# Fitting a minibinder to a HugZ family protein

A phenylalanine on one strand of the target, a bacterial HugZ family protein, lies where two helices of a 77-residue minibinder meet its surface. Around it are leucines, a proline and several polar side chains. The structures and binding effects described here are plausible, but all are computed rather than measured.

Target sequence: MENTVAKTDTGDDFSSVQSQLAGLLSSRQSLVFSTCDAQGLSELGVAPFVYDEGDFAVLLSNLAPHTQHLLHSPHIQVMLLEDEAETRQPYARVRMSVSCAAQRLARSEARSDAVFELMQARFGSIVPLLRDLDDFHVFILTPKYGRFIAGFGKAYRLEGVSVVEHLRG

Starting binder: DDDDDEEIYARLKDFRRRLKAKMKEQFKERGGVTKKELESNLAFVLASVDNPLFYDLMPNLVTEEDDGLEPYIRDDE

Structure prediction before any mutation:
């Protein structure tokens, strides 16, 4: 994790917590996400992802229910969490949840190519195979606001994926 | 709503057919695939398709008589 000064206008030093969040980001291969239909009913999914230039990127089929939700409401909640086997207390499980704006990339965009290359490096030969089938599109999920739980009594507010405030409990 | 589900299911069957053909092509070029790699690839596909109806279609992709992927599976190292 790059040592980004994760300080706020309060003067707090969040570099240790920011490093913990970076560790969570780098250690997960999939994210949990939620979209809403036009009636506000939410639906959860799980997707392999890469983290690139401050954004999450996933591949979704046009046949996924979540793709249809995103066409009508381009908002998506994303969660990363540690394995339950590593957690002593369920409600203190290390996790991040962020509200993201979703954007489908055109396949002709250079960033779409870059994401496919990152995914191939991470997930292997299936990625170029799916790229050839044109049934999938890259969705960029740009974090806006969220929370990071680093343990009991350790809840933090996020702007993007930057820790900006300790939430007092 | 029911009509949409039936159309989606037909398109998922078509996707499975095209996916299988592409996987066979790739595996022939590479001399097969390990069981671990195949399982990892199929898990990626399941997550990326992200449609509950596709879960019903996946088991036969490997074991389907005469047209499955099982003949391409080689032993792990």

Each step makes changes to the binder and is compared with the reference, the best design so far, which at first is the starting binder.

## The two helices and the adjoining loop

Q: Step 1 makes M23Y in helix 1 and V45Y in helix 2. M23 rests on target L129, and V45 on target I126 and L130. What do two tyrosines do here?

A: They are predicted to weaken binding greatly, and no reliable complex emerges. The rings may be too large for these sites, though either could be responsible.

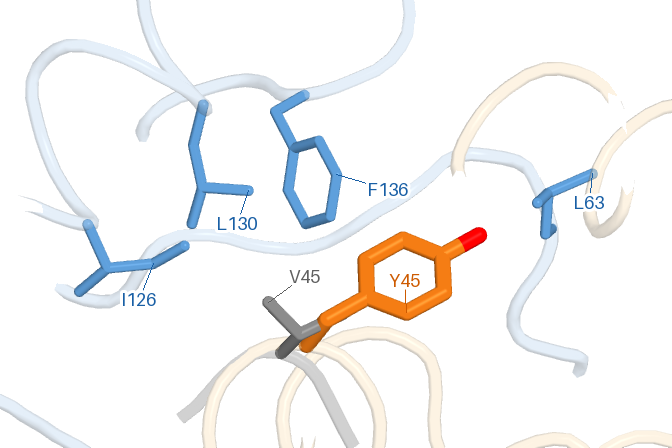
V45Y near target I126, L130 and F136, with the old side chain gray, the new one orange and target residues blue. These views use one predicted model apiece and draw its polar contacts as dashes; only those that persist from model to model count as bonds in the text.

Q: Step 2 combines F15V, N41L and F44Y. F15 touches target L133, D135 and F136, and N41 touches target I126. F44 sits in a pocket of target P48, L59, F123, I126, V127 and L130. What follows?

A: The combination is predicted to be very harmful, leaving the binder's placement uncertain. One possible cost is burying a tyrosine hydroxyl in a nonpolar pocket.

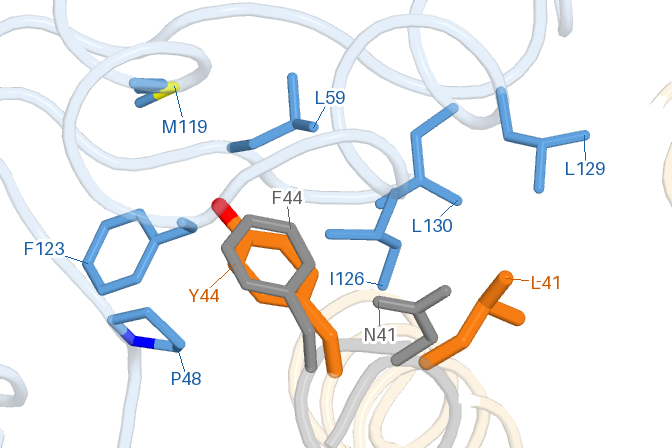
F44Y and N41L with target P48, L59, F123 and I126.

Q: Step 3 pairs F44I, in that pocket, with the loop changes D50H and N51L. D50 hydrogen-bonds to target H66, while N51 bonds to the backbone of target L63 and touches P65. How does binding respond?

A: It is predicted to weaken sharply, with no dependable pose. A smaller pocket residue and the replacement of polar loop groups could both contribute.

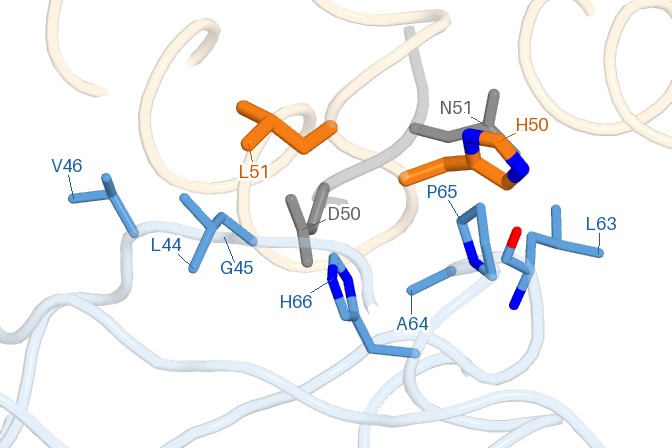
D50H and N51L, overlaid on the reference pose, near target L63, P65 and H66.

## Along helix 2

Q: Step 4 tries N41W and S48D. N41 touches target I126. S48 lies against target F136 and shares a backbone hydrogen bond with target S61. What is the effect?

A: The pair is predicted to weaken binding. W41 spreads over target S125, I126 and L129, but D48 loses the S61 bond, and binder Q26 loses its bond to the S125 backbone. A carboxylate probably suits the nonpolar surroundings of F136 poorly.

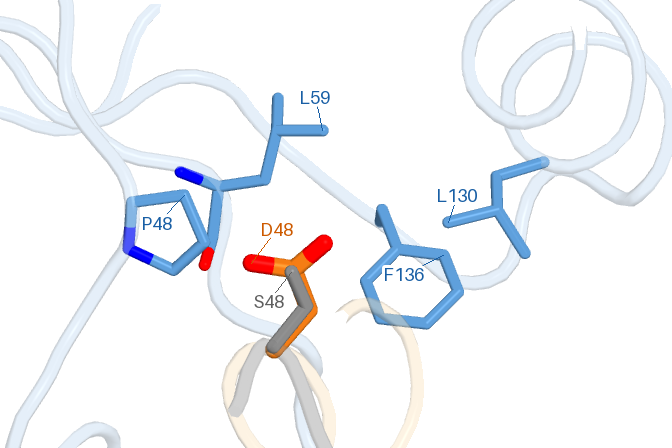
S48D among target P48, L59, L130 and F136.

Q: Step 5 revisits the contacts with target I126, S61 and F136 through N41M and S48A. It adds P59E in helix 3, which has no lasting target contact. How does this compare?

A: These changes are predicted to strengthen binding, and all enter the reference. M41 and A48 keep their predecessors' contacts and E59 makes none, so contacts alone do not explain the gain. Less polar side chains may be easier to bury.

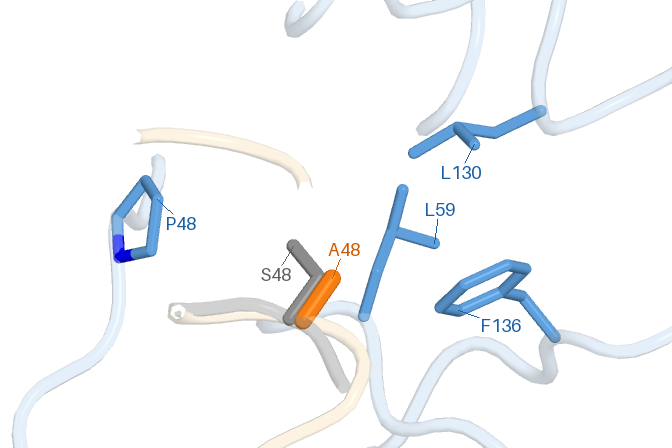
S48A among target P48, L59, L130 and F136.

Q: In step 6, M41G alters the residue on target I126, and A47P the one on target P48. What happens?

A: A large loss of binding is predicted. P47 still meets P48, but G41 only grazes I126, and binder E37 and N51 lose their hydrogen bonds to the target. Glycine and proline both tend to destabilize helices, so helix 2 may be disturbed.

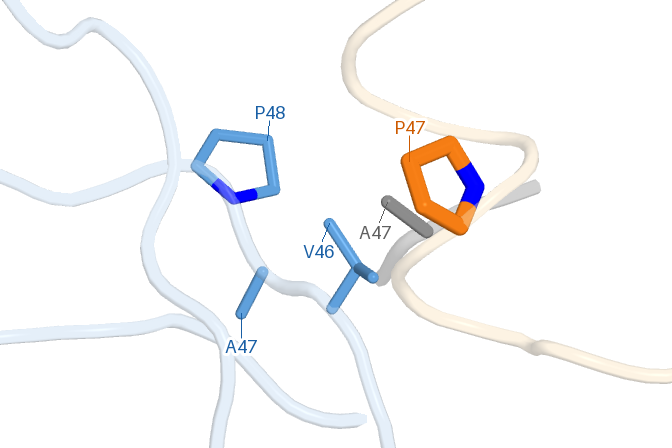
Binder A47P beside target V46, A47 and P48.

Q: Step 7 brings M23I, V45Y and D50V. M23 touches target L129, V45 touches target I126 and L130, and D50 meets target A64 and bonds to H66. How does the design fare?

A: The set is predicted to be very harmful, and the binder cannot be placed reliably. Sharing V45Y with step 1 suggests limited room at position 45, without proving it.

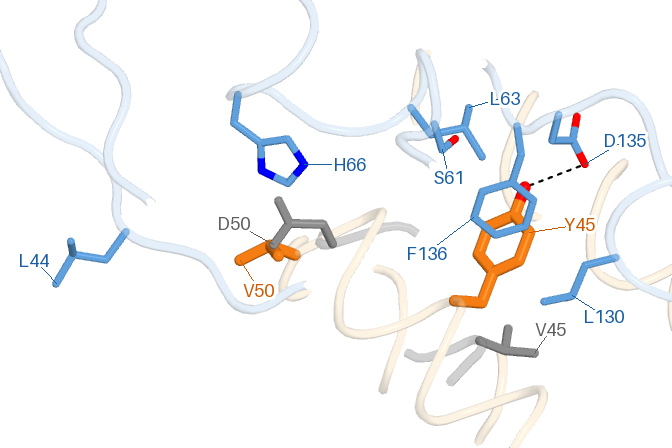
V45Y and D50V with target H66, L130 and F136.

## Along helix 1

Q: Step 8 makes R11A, shortening a side chain that lies on target L63. It also makes D56R and L61I in helix 3, where neither residue holds a target contact. What results?

A: The changes are predicted to be harmless but bring no clear gain, so the reference stays. A11 still touches L63, suggesting that this contact does not need arginine's length.

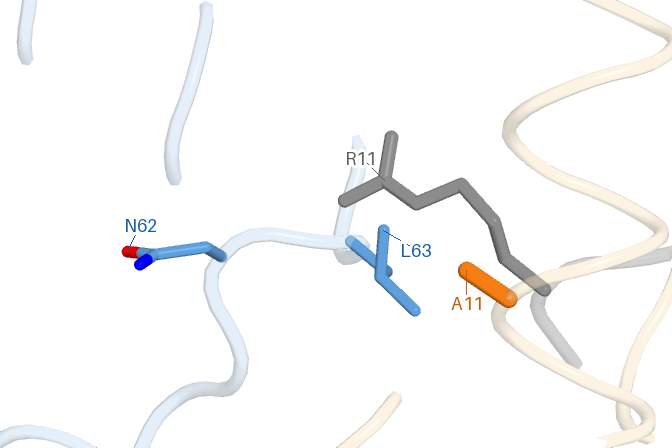
R11A beside target N62 and L63.

Q: Step 9 combines R18Q, K22H and M23F. R18 forms a salt bridge with target D135, K22 lies across target L129 and L133, and M23 also touches L129. What is the outcome?

A: Binding is predicted to weaken greatly. H22 and F23 keep those partners, but Q18 merely brushes L133. Binder E37 and V45 also lose contact with target S125 and L130, respectively. The missing salt bridge is a plausible contributor.

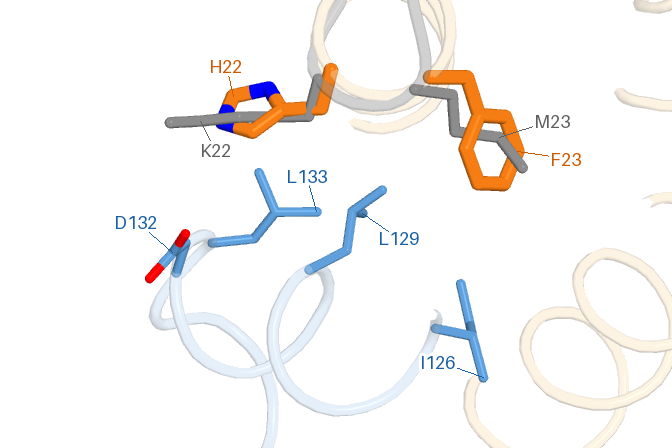
K22H and M23F with target I126, L129, D132 and L133.

Q: Step 10 makes R11L, F15R and F44L. R11 touches target L63, F15 touches target L63, L133, D135 and F136, and F44 occupies the pocket. What do these changes do?

A: They are predicted to be harmful. L11 keeps L63, and R15 forms a salt bridge with D135 while binder R18 loses its own. L44 reaches only target F123 and I126, so leucine probably underfills the pocket.

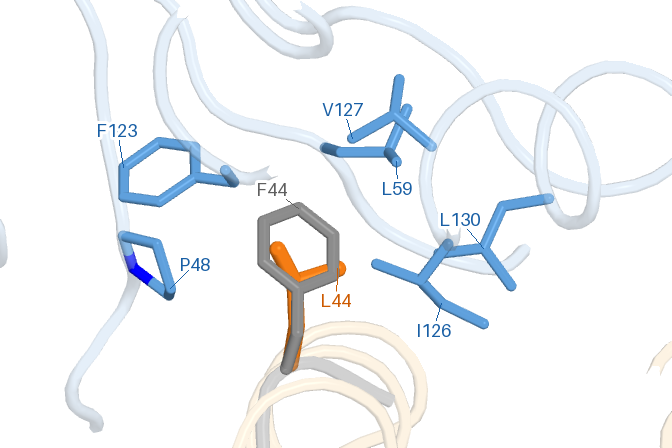
F44L with target P48, L59, F123, I126, V127 and L130.

Q: Step 11 tries F15M, R18G and L19R. F15 spans the patch around target F136, R18 pairs with target D135, and L19 rests on target L133. What should we expect?

A: Much weaker binding is predicted, without a trustworthy pose. Glycine cannot form the salt bridge and may loosen helix 1, while arginine brings charge to a nonpolar contact.

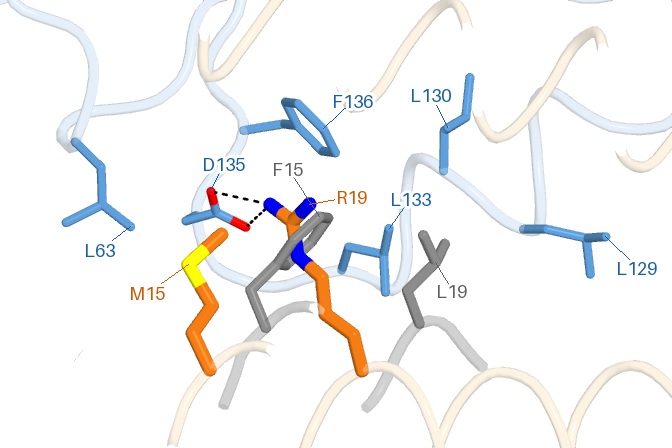
F15M and L19R near target L63, L133, D135 and F136.

Q: Step 12 introduces K22F and Q26Y. K22 lies on target L129 and L133, and Q26 hydrogen-bonds to the backbone and side chain of target S125. How do rings fare here?

A: Together they are predicted to weaken binding. F22 adds contact with target D132, and Y26 bonds to S125 but not to its backbone. Binder M23 loses L129 and binder R30 loses S125, perhaps because the rings crowd them.

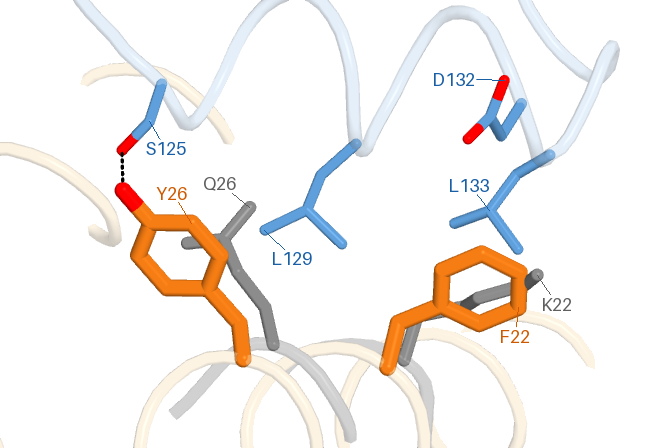
K22F and Q26Y with target S125, L129, D132 and L133.

Q: Step 13 makes I8L, F15E and M41H. I8 has no persistent target contact, F15 touches target L63, L133, D135 and F136, and M41 touches target I126. What follows?

A: The trio is predicted to be helpful and is carried forward. H41 keeps I126 and bonds to target S125, L8 grazes L63, and binder R18 gains a salt bridge with target D134. E15 loses L133 and sits near the like charge of D135, so it may be a cost that the other changes outweigh.

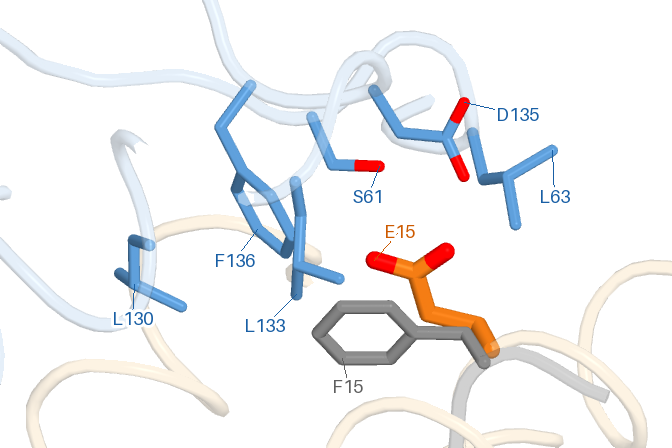
F15E with target S61, L63, L133, D135 and F136.

## Around target P48 and F136

Q: Step 14 combines K22R, R30F and F44T. K22 touches target L129 and L133, R30 bonds to target S125, and F44 fills the pocket. How does binding respond?

A: It is predicted to weaken severely, and no convincing complex forms. Small, polar threonine is probably a poor substitute for the ring, though the other changes may share the blame.

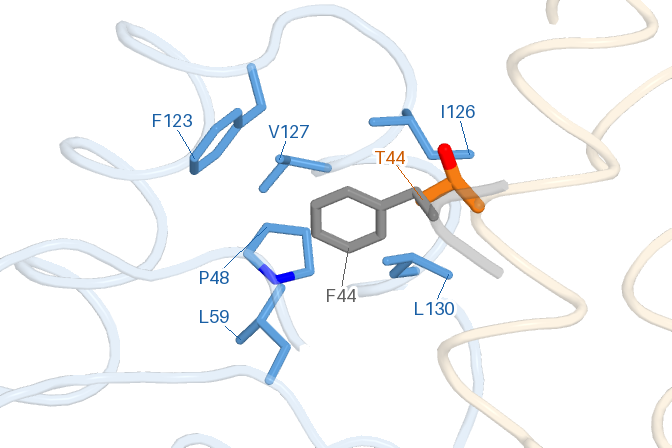
F44T with target P48, L59, F123, I126, V127 and L130.

Q: Step 15 makes R18N, A48R and N51T. R18 pairs with target D134 and D135, A48 meets target S61 and F136, and N51 lightly touches target L63 and P65. What is the effect?

A: These changes are predicted to be very harmful, and the pose is uncertain. Arginine may not fit at position 48, and neutral N18 cannot replace the salt bridges.

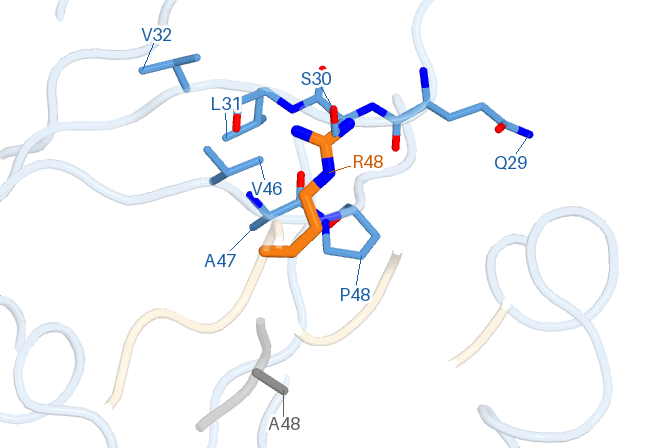
A48R, overlaid on the reference pose, near target V46, A47 and P48.

Q: Step 16 tries E15Q, K22M and A48L. E15 touches target L63, D135 and F136, K22 touches target L129 and L133, and A48 meets target S61 and F136. What happens?

A: A steep drop in binding is predicted. Q15 bonds to S61 and D135, M22 adds target D132, and L48 reaches target P48 and L59. However, binder M23, Q26 and F44 each lose an interaction. The larger residue at 48 may shift the binder's seating.

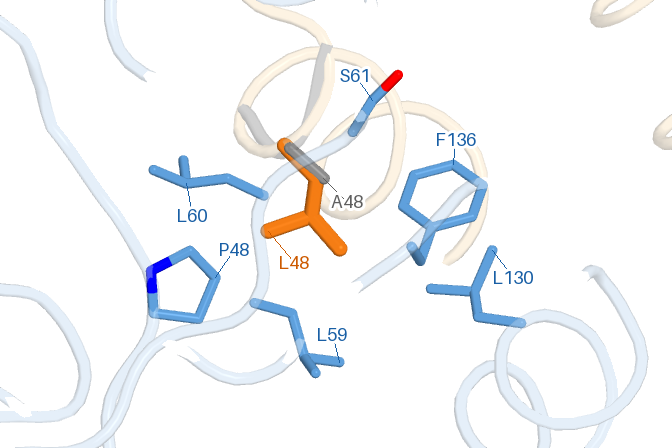
A48L with target P48, L59, S61, L130 and F136.

Q: Step 17 pairs E15L with Y55R. E15 lies against target L63, D135 and F136, whereas Y55 in helix 3 holds no target contact. How does this compare?

A: The pair is predicted to strengthen binding, and both changes join the reference. L15 keeps the same partners without putting a negative charge beside D135. That relief is the likeliest reason, although R55, still out of steady contact, could act indirectly.

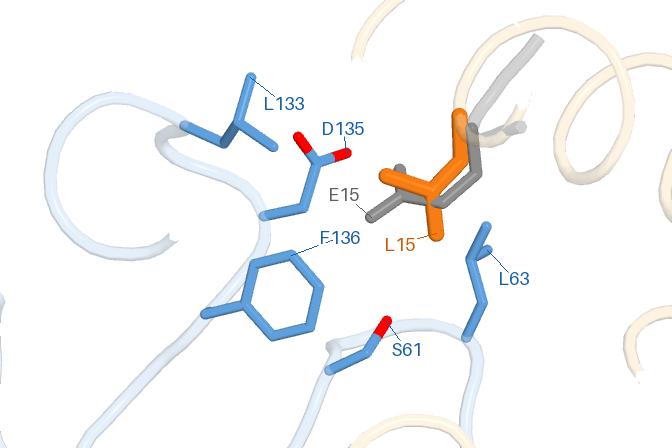
E15L with target L63, D135 and F136.

Q: Step 18 makes H41Y and A48F. H41 rests on target S125 and I126, and A48 meets target S61 and F136. What results?

A: The changes are predicted to weaken binding greatly. Y41 bonds to S125 and reaches target L129, and F48 adds target P48, L59 and L130. Yet binder L15 loses F136 and binder Q26 loses S125, suggesting that bulk on helix 2 displaces helix 1.

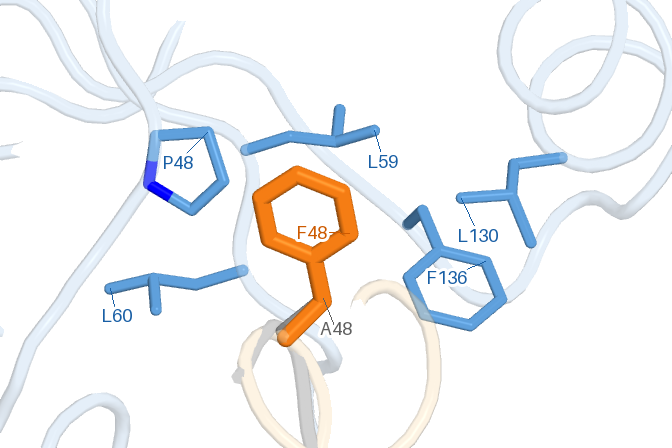
A48F with target P48, L59, L130 and F136.

## The whole interface

The best design comes from step 17 and is predicted to bind far more strongly than the starting binder. It carries I8L, F15L, N41H, S48A, Y55R and P59E.

Final binder: DDDDDEELYARLKDLRRRLKAKMKEQFKERGGVTKKELESHLAFVLAAVDNPLFRDLMENLVTEEDDGLEPYIRDDE

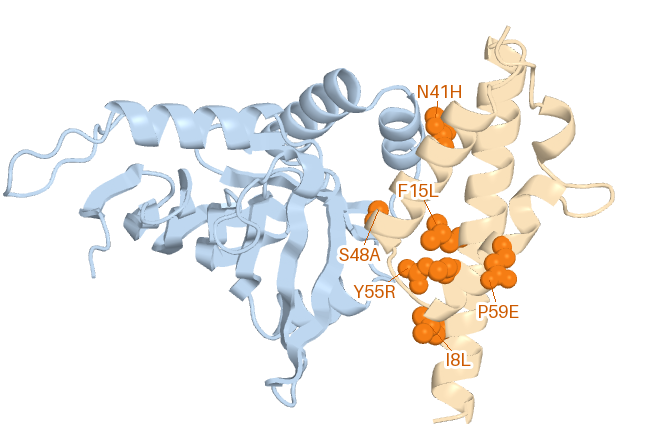
The final complex, with the target pale blue, the binder pale orange and side chains that differ from the start as orange spheres.

Because every step combines changes, the preferences of single positions are inferences. On helix 2, the predictions favor phenylalanine at 44 in the nonpolar pocket, compact valine at 45, and alanine at 48, whose backbone bonds to target S61. Histidine at 41 suits the boundary between target S125 and I126.

On helix 1, they favor leucine over glutamate at 15 and keep arginine at 18 beside target D135. Binder L19, K22 and M23 cover target L129 and L133 with aliphatic chains. Polar binder residues supply hydrogen bonds at the edges: Q26 and R30 to target S125, D50 to target H66, and N51 to the backbone of target L63.

The predictions disfavor designs that replace F44, put bulk or charge at 48, add rings at 22, 23 or 45, remove R18, or place glycine or proline in the contacting helices. New contacts made by a large side chain often come at the expense of existing ones.